Mutations in a minibinder against the YdaS antitoxin

The target is the YdaS antitoxin of the YdaST toxin-antitoxin system, from Burkholderiales.

Target sequence: MNRHEEIKKAIFNMGGLKIAASTLNVTPGAISKWVRNGVIPNLHKAEHVANASGFDLASLRPRYEQKANI

Starting binder sequence: NLLNELEDELADKAFSKVYEGIIKTLLKGKDVSADTAKNALKSISKSPRQLREFIEDLKWLAELDKDSEKVRKKFMKLAEEVEKINEKEEQ

Folding the sequences together gives this model.
């Protein structure tokens, strides 16, 4: 499952777009950008999504691969 | 060139405001006119890519709606209608 699909599924598991936007205190447009880009750039929001959706943080944002060894 | 930079910033904010307003209207289960949405976004966009990204975003957002087939259909309807108008205008 690619990262775009993982983010979509995580938002779906939070209760869908409207509930996720309200819970995370972001606009629905911000969520659309996360899905389009395949990343949740803010670590706090990524942790919140992981905790609320039941998804693993590494599945939503593998932080070590993005910054290590470049 | 400060005036040009300010005008660019205002255009980006206006685009974002219209973008979010359309999404919020659709989330309430309401219709949005495809001509109105396309004209509003196109008049303040910096490139045709921004409108194409909006169309794609509507399709992704429709897949994220868990609770309402009505809302999902509103997203898809607008996406398809704006896409059709936009393709007709591109040559």
């Amino acid at each position: 499952m690619n990262r775009h699909e993982e983010i979509k599924k995580a938002i779906f598991n939070m209760g869908g777009l409207k509930i996720a936007a309200s819970t995370l205190n972001v606009t629905p447009g911000a969520i659309s950008k996360w899905v389009r880009n395949g990343v949740i750039p803010n670590l706090h929001k990524a942790e919140h999504v992981a905790n609320a959706s039941g998804f693993d943080l590494a599945s939503l944002r593998p932080r070590y691969e993005q910054k290590a060894n470049i | 060139n400060l005036l040009n930079e300010l005008e660019d910033e205002l255009a980006d904010k206006a685009f974002s405001k219209v973008y979010e307003g359309i999404i919020k209207t659709l989330l309430k289960g309401k219709d949005v006119s495809a001509d109105t949405a396309k004209n509003a976004l196109k008049s303040i966009s910096k490139s045709p890519r921004q409108l194409r990204e909006f169309i794609e975003d509507l399709k992704w957002l429709a897949e994220l709606d868990k609770d309402s087939e009505k809302v999902r259909k509103k997203f898809m309807k607008l996406a398809e209608e704006v896409e059709k108008i936009n393709e007709k205008e591109e040559q």

Every structure and binding outcome described here is computed rather than measured.

Round 1 puts glutamate in place of Leu27, in the binder's first helix, where the leucine rests against the target's Leu17 and Pro28. Next to the starting design, the variant is predicted to bind worse, and we keep the leucine. The model cannot place this variant reliably, but a charge would plausibly be unwelcome against those nonpolar side chains.

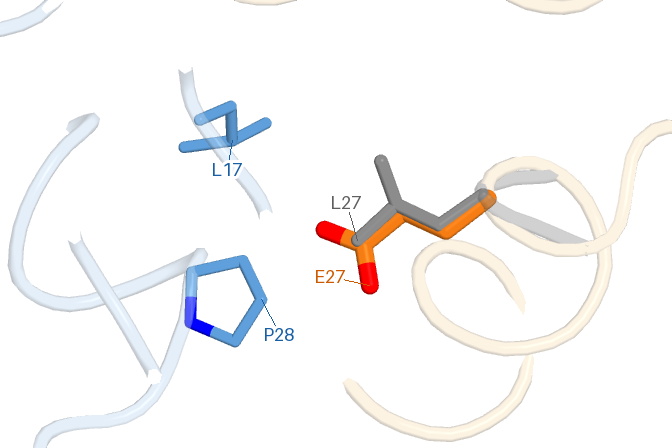
Glutamate in place of Leu27, overlaid on the earlier pose near target Leu17 and Pro28, with the old side chain gray, the new one orange and target residues blue. Here and below, any dashes link polar atoms that lie close in one sampled model; the text follows the consensus of the predictions, so the two can differ.

Round 2 tries leucine in place of Ile23, which touches target Pro28, and isoleucine in place of Leu64. From the third helix, Leu64 meets target Lys8, Ile11 and Leu17, and shares a backbone hydrogen bond with Leu17. Given both mutations, the binder is expected to bind much as before, so neither stays. Leu23 still reaches Pro28, and Ile64 keeps Lys8 and Ile11 while losing Leu17. Similar hydrophobic residues seem tolerable here.

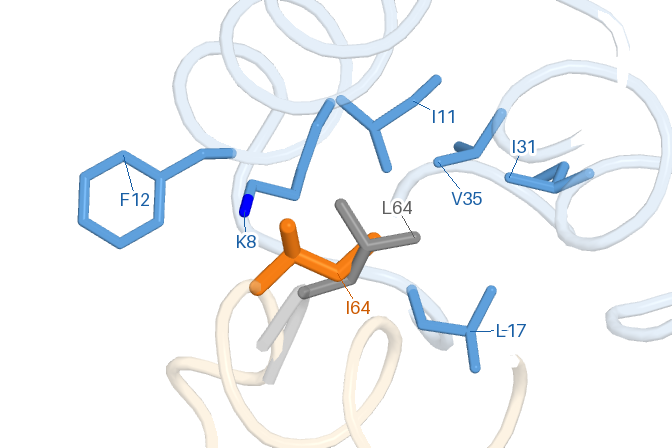
Isoleucine in place of Leu64, near target Lys8, Ile11 and Leu17.

Round 3 puts isoleucine in place of Trp60, a third-helix residue lying against target Lys8 and Val35. This is predicted to make the binder bind far better, and the variant becomes the best design so far. Ile60 sits against target Ser32, Val35 and Arg36, while binder Tyr19, Glu56 and Leu61 gain contacts with target Lys33, Arg36 and Pro28, respectively. My reading is that the smaller side chain lets the helix settle where the bulky indole did not.

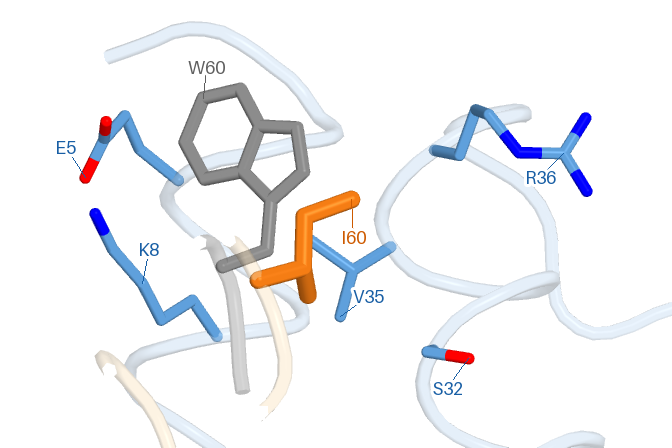
Isoleucine in place of Trp60, with target Lys8, Ser32, Val35 and Arg36.

Round 4 tries leucine in place of Phe75, in the fourth helix, which has no lasting contact with the target. The mutation has essentially no effect on predicted binding and is set aside. Binder Leu27 regains a contact with target Leu17, but Leu75 stays off the interface, which probably explains the indifference.

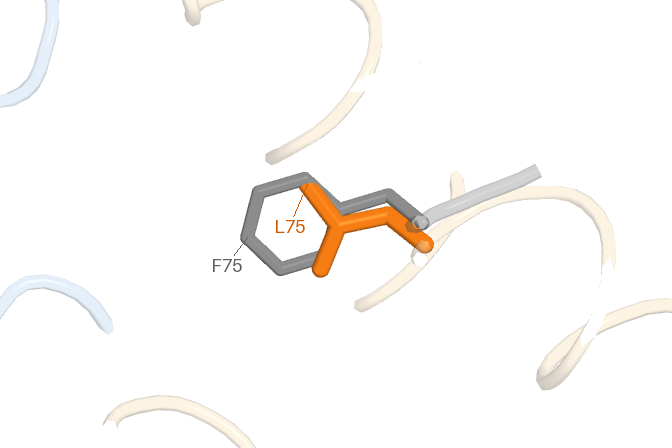
Leucine in place of Phe75, with no target residue near enough to draw.

Round 5 puts phenylalanine in place of Lys66. This loop lysine lies along target Phe12, Gly15 and Gly16 and hydrogen-bonds to the Phe12 backbone. For this variant, modelled binding deteriorates, so the lysine remains. The new ring touches only Phe12. It cannot donate the hydrogen bond, and ring packing apparently does not make up for that and the lost glycine contacts.

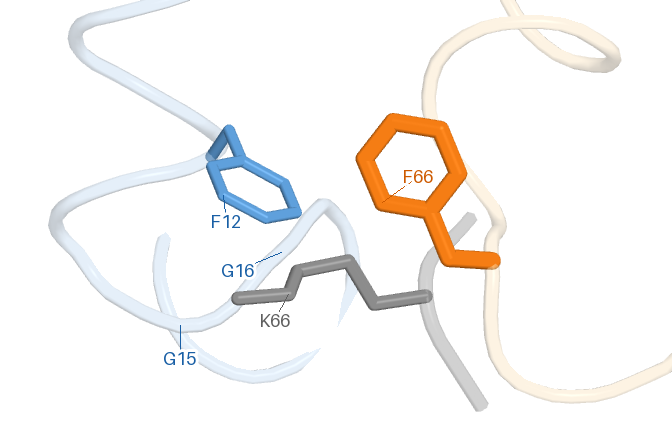
Phenylalanine in place of Lys66, beside target Phe12, Gly15 and Gly16.

Round 6 introduces proline in place of Asp57, which sits in the third helix against target Ser32 and Arg36 and forms a salt bridge with the arginine. Compared with the best design so far, the variant is predicted to bind far worse and is dropped. No trustworthy arrangement of the complex emerges. Proline removes the charge and may also distort the helix.

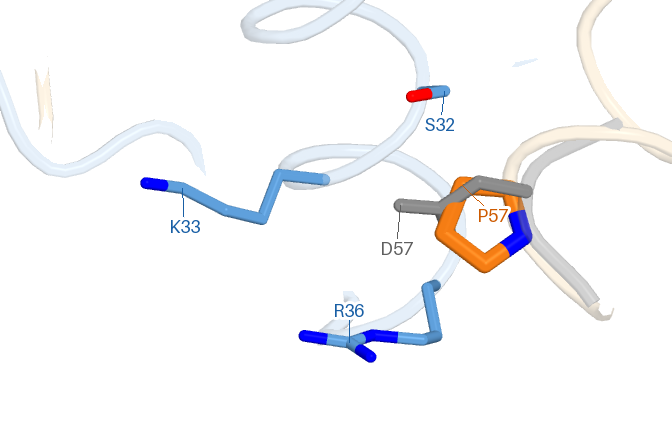
Proline in place of Asp57, with target Ser32, Lys33 and Arg36.

Round 7 combines glutamate in place of Leu27, now touching only target Pro28, with leucine in place of Phe75, still off the interface. With this pair, the binder is predicted to bind better, and both are carried forward alongside Ile60. The binder shifts on the target, and Glu27 forms a salt bridge with target Lys18. Binder Asp12 and Phe15 reach target Gly29, Asp12 pairs with target Lys33, and binder Tyr19 gives up target Gly29, Ser32 and Lys33.

Neither mutation was predicted to help alone, although Glu27 was tried with Trp60 still present. I suspect the shifted pose offers the glutamate a positive partner instead of a nonpolar patch. Whether that takes Ile60, Leu75 or both is unresolved.

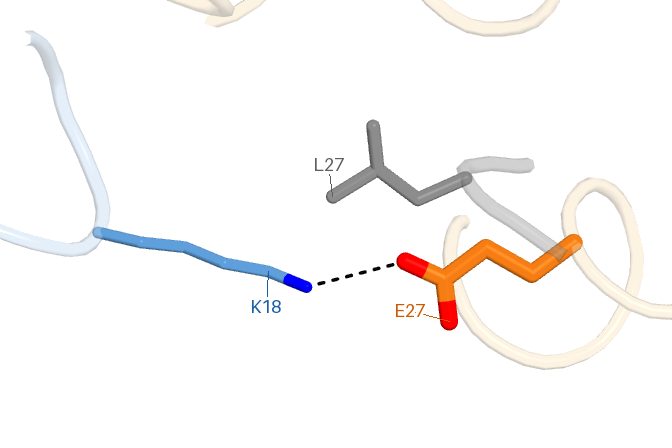
Glutamate in place of Leu27 near target Lys18, with the old binder overlaid on the new pose.

Round 8 puts threonine in place of Asp57, which still touches target Ser32 and pairs with target Arg36. In the prediction, this makes binding far worse, so the aspartate stays. Thr57 keeps Ser32 and hydrogen-bonds to Arg36, but binder Phe15, Glu56 and Glu63 lose their packing against the target. A neutral hydrogen bond seems a poor substitute for the charge pair.

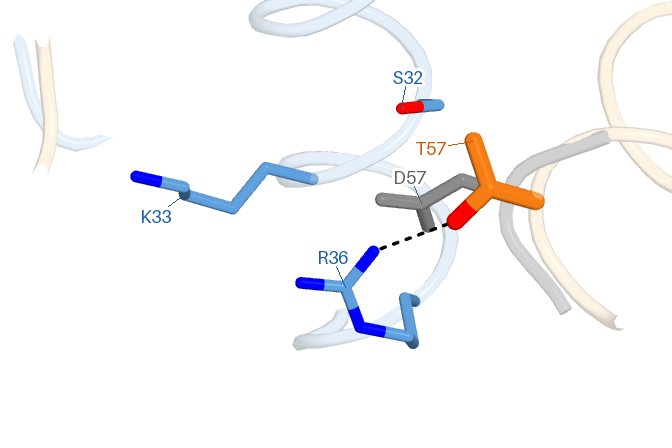
Threonine in place of Asp57, with target Ser32, Lys33 and Arg36.

Round 9 tries isoleucine in place of Asp57, the partner of target Arg36, and arginine in place of Lys66, which lies along target Phe12, Gly15 and Gly16. Together they greatly weaken predicted binding and are discarded. Ile57 touches target Ser32 and Lys33 without a salt bridge, and Arg66 loses Gly15 and the backbone hydrogen bond to Phe12. Binder Glu56 now pairs with Arg36, apparently without compensating. Either mutation could contribute, though the size of the loss resembles the earlier changes at position 57.

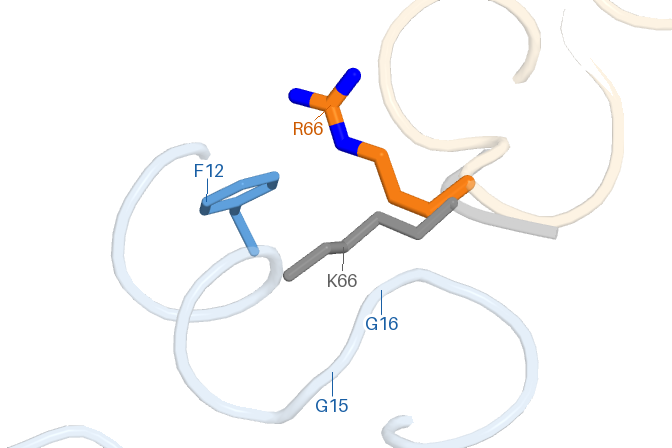
Arginine in place of Lys66, beside target Phe12, Gly15 and Gly16.

Round 10 puts leucine in place of Asn4, a first-helix residue with no persistent target contact, and aspartate in place of Leu64, which nestles among target Lys8, Ile11 and Leu17. For this variant, computed binding deteriorates sharply, and neither mutation is kept. Asp64 only grazes target Lys8, Gly16 and Leu17, and binder Lys66 loses its hydrogen bond, although the first helix gains some contact. The likelier cause is a short, charged side chain in a largely hydrophobic site.

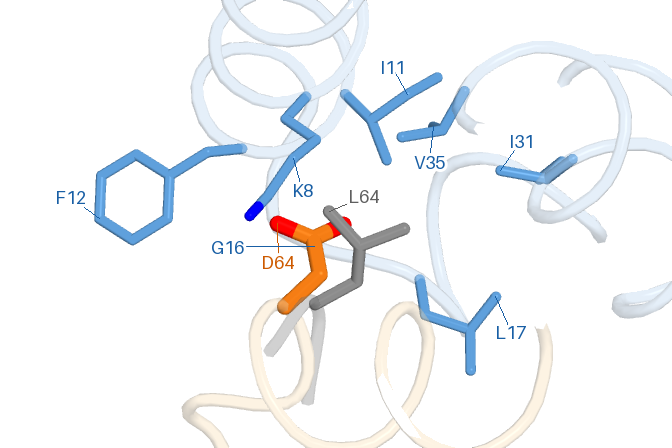
Aspartate in place of Leu64, among target Lys8, Ile11, Gly16 and Leu17.

Round 11 tries leucine in place of Phe15, whose ring lies over target Gly29 from the first helix. Next to the best design so far, the variant is expected to bind about equally well, and Phe15 stays. Leu15 merely brushes target Gly29 and Ser32. Binder Asp12 gains target Ala30, while binder Asp67 loses its packing with target Lys18. The aromatic contact looks dispensable.

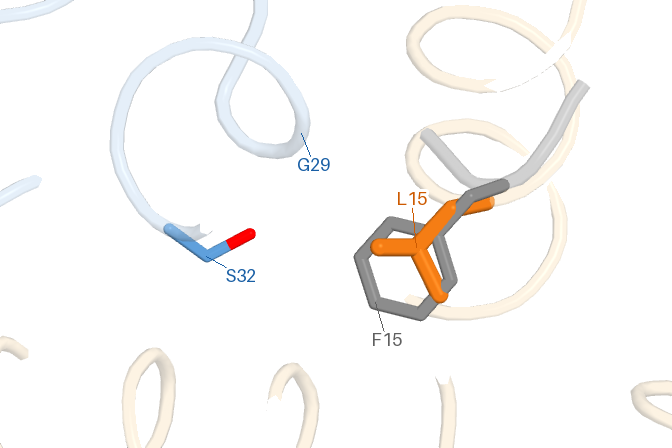
Leucine in place of Phe15, near target Gly29 and Ser32.

Round 12 puts tryptophan in place of Asp57, the residue touching target Ser32 and paired with target Arg36. Given this mutation, the binder is expected to bind far worse, so it is not adopted. The indole spreads over target Gly29, Ser32 and Lys33, and binder Glu56 again picks up Arg36. Neither the broader packing nor the neighboring salt bridge seems to replace a carboxylate at position 57.

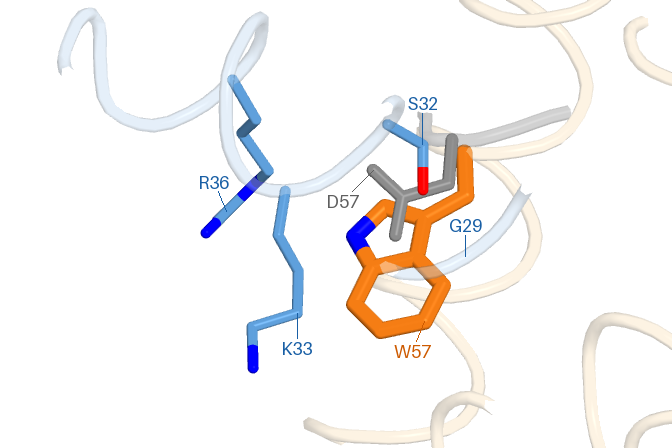
Tryptophan in place of Asp57, with target Gly29, Ser32, Lys33 and Arg36.

Round 13 introduces glutamine in place of Glu53, another third-helix acid that leans on target Arg36 and forms a salt bridge with it. The computed result is that the binder binds much the same, and we keep Glu53. Gln53 retains the packing without the charge pair, which suggests this salt bridge matters much less than the one from Asp57.

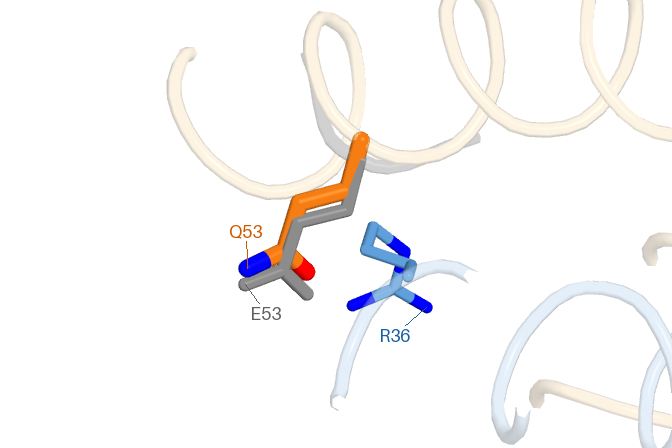
Glutamine in place of Glu53, beside target Arg36.

Round 14 pairs aspartate in place of Leu64, which contacts target Lys8, Ile11 and Leu17, with valine in place of Asp67, a loop residue salt-bridged to target Lys18. The pair weakens predicted binding and is dropped. Asp64 touches target Phe12, Gly16 and Leu17 and hydrogen-bonds to the Leu17 backbone, but leaves Lys8 and Ile11. Val67 makes no lasting contact, and binder Lys66 lets go of Phe12. Both lost hydrophobic packing and the lost salt bridge could matter. The contacts do not clearly explain why the penalty is milder than in round 10.

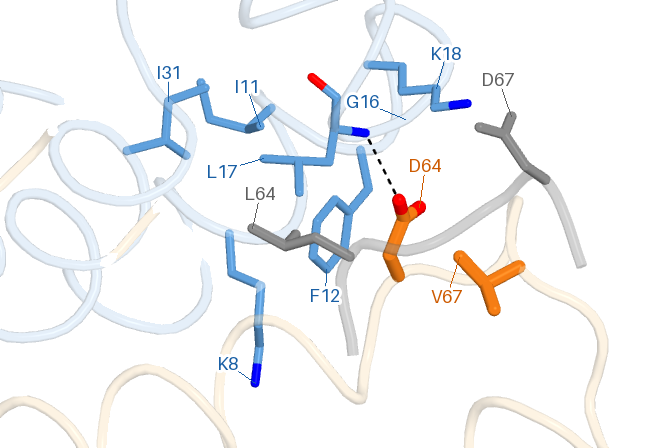
Aspartate in place of Leu64 and valine in place of Asp67, with target Lys8, Ile11, Phe12, Leu17 and Lys18.

Round 15 tries threonine in place of Asn4, which has no steady partner on the target. For this variant, binding is predicted to persist essentially unchanged, and the asparagine stays. Thr4 finds no partner either, as one might expect of a position outside the interface.

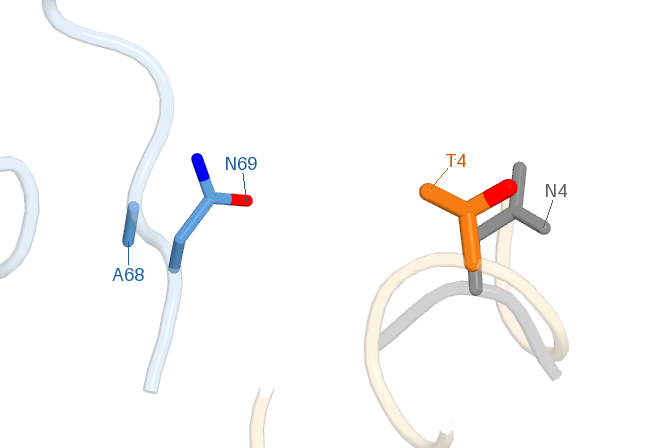
Threonine in place of Asn4, with target Ala68 and Asn69.

Round 16 puts leucine in place of Glu20, which just brushes target Pro28 from the first helix, and glutamate in place of Lys70, a fourth-helix residue without regular target contact. Against the best design so far, the variant is modelled to bind about equally well, and neither mutation is retained. Both positions remain peripheral, and a new hydrogen bond from binder Asp57 to target Ser32 brings no evident benefit.

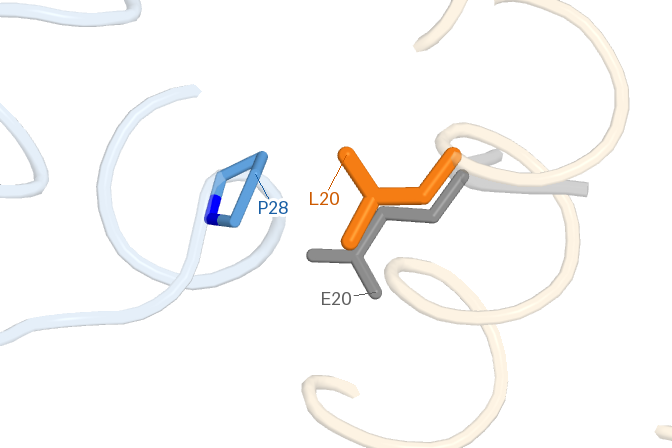
Leucine in place of Glu20, near target Pro28.

Round 17 puts aspartate in place of both Glu20, at the edge of target Pro28, and Glu53, paired with target Arg36. With these shorter acids, the binder is expected to bind no differently, so the glutamates remain. Asp20 still skims Pro28, Asp53 keeps the packing and salt bridge, and binder Ser16 gains packing with target Thr27. Side-chain length appears to matter little at either site.

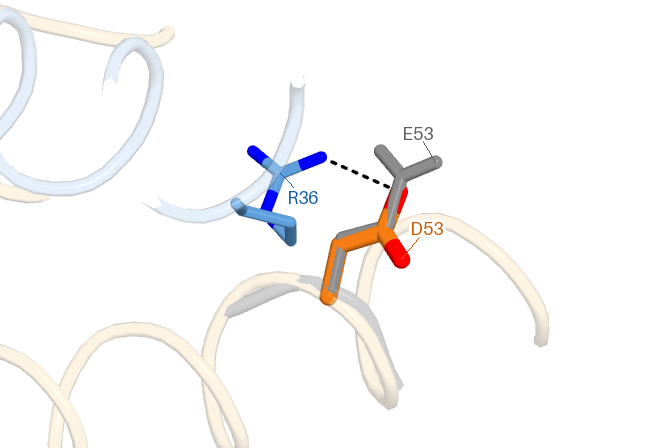
Aspartate in place of Glu53, beside target Arg36.

Round 18 combines leucine in place of Asn4, off the interface, with tyrosine in place of Glu63, a third-helix residue that lies against target Lys8 and pairs with its charge. The mutations have no appreciable effect on predicted binding and are not kept. Tyr63 touches target Lys8 and Phe12, perhaps trading the salt bridge for ring packing. Leu4 stays out of contact, and its tolerance here points to Asp64 as the trouble in round 10.

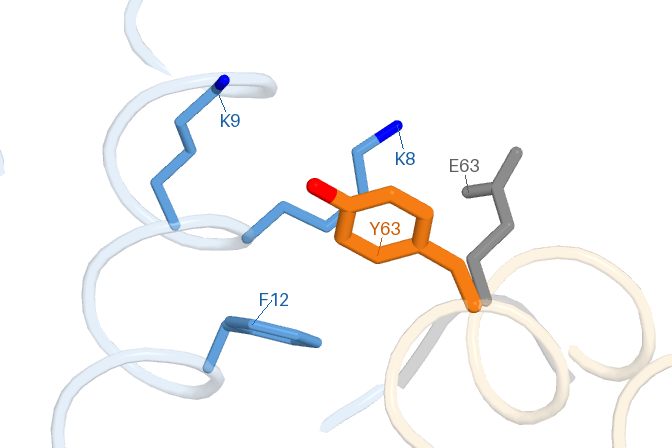
Tyrosine in place of Glu63, with target Lys8, Lys9 and Phe12.

The best design overall is the one from round 7, with glutamate in place of Leu27, isoleucine in place of Trp60 and leucine in place of Phe75. It is predicted to bind far better than the start, and its interface is modelled with confidence.

Final binder sequence: NLLNELEDELADKAFSKVYEGIIKTLEKGKDVSADTAKNALKSISKSPRQLREFIEDLKILAELDKDSEKVRKKLMKLAEEVEKINEKEEQ

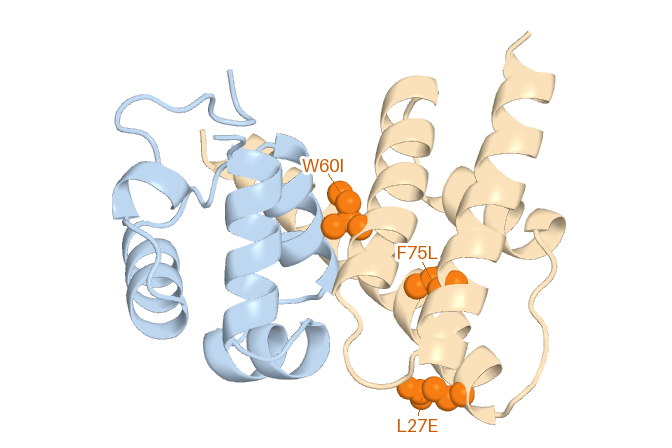
The whole final complex, with the target pale blue, the binder pale orange and the side chains that differ from the start as orange spheres.

The predictions favor an interface carried mainly by the binder's third helix and the loop after it. The clearest preference is aspartate at position 57, facing target Arg36. Around it they favor aliphatic side chains: isoleucine at 60 against target Ser32, Val35 and Arg36, and leucine or isoleucine at 64 against target Lys8 and Ile11. Binder Leu61 packs between them, though it was never varied. Lysine at 66 suits the backbone of target Phe12, and glutamate at 27 is favored in the company of Ile60 and Leu75, where it reaches target Lys18. Binder positions 4, 15, 20, 23, 53, 63 and 70 appear tolerant of the changes tried. The things to avoid, by these predictions, are losing the acid at 57, a bulky tryptophan at 60, aspartate in the hydrophobic site at 64, and a side chain at 66 that gives up the hydrogen bond to the target's backbone.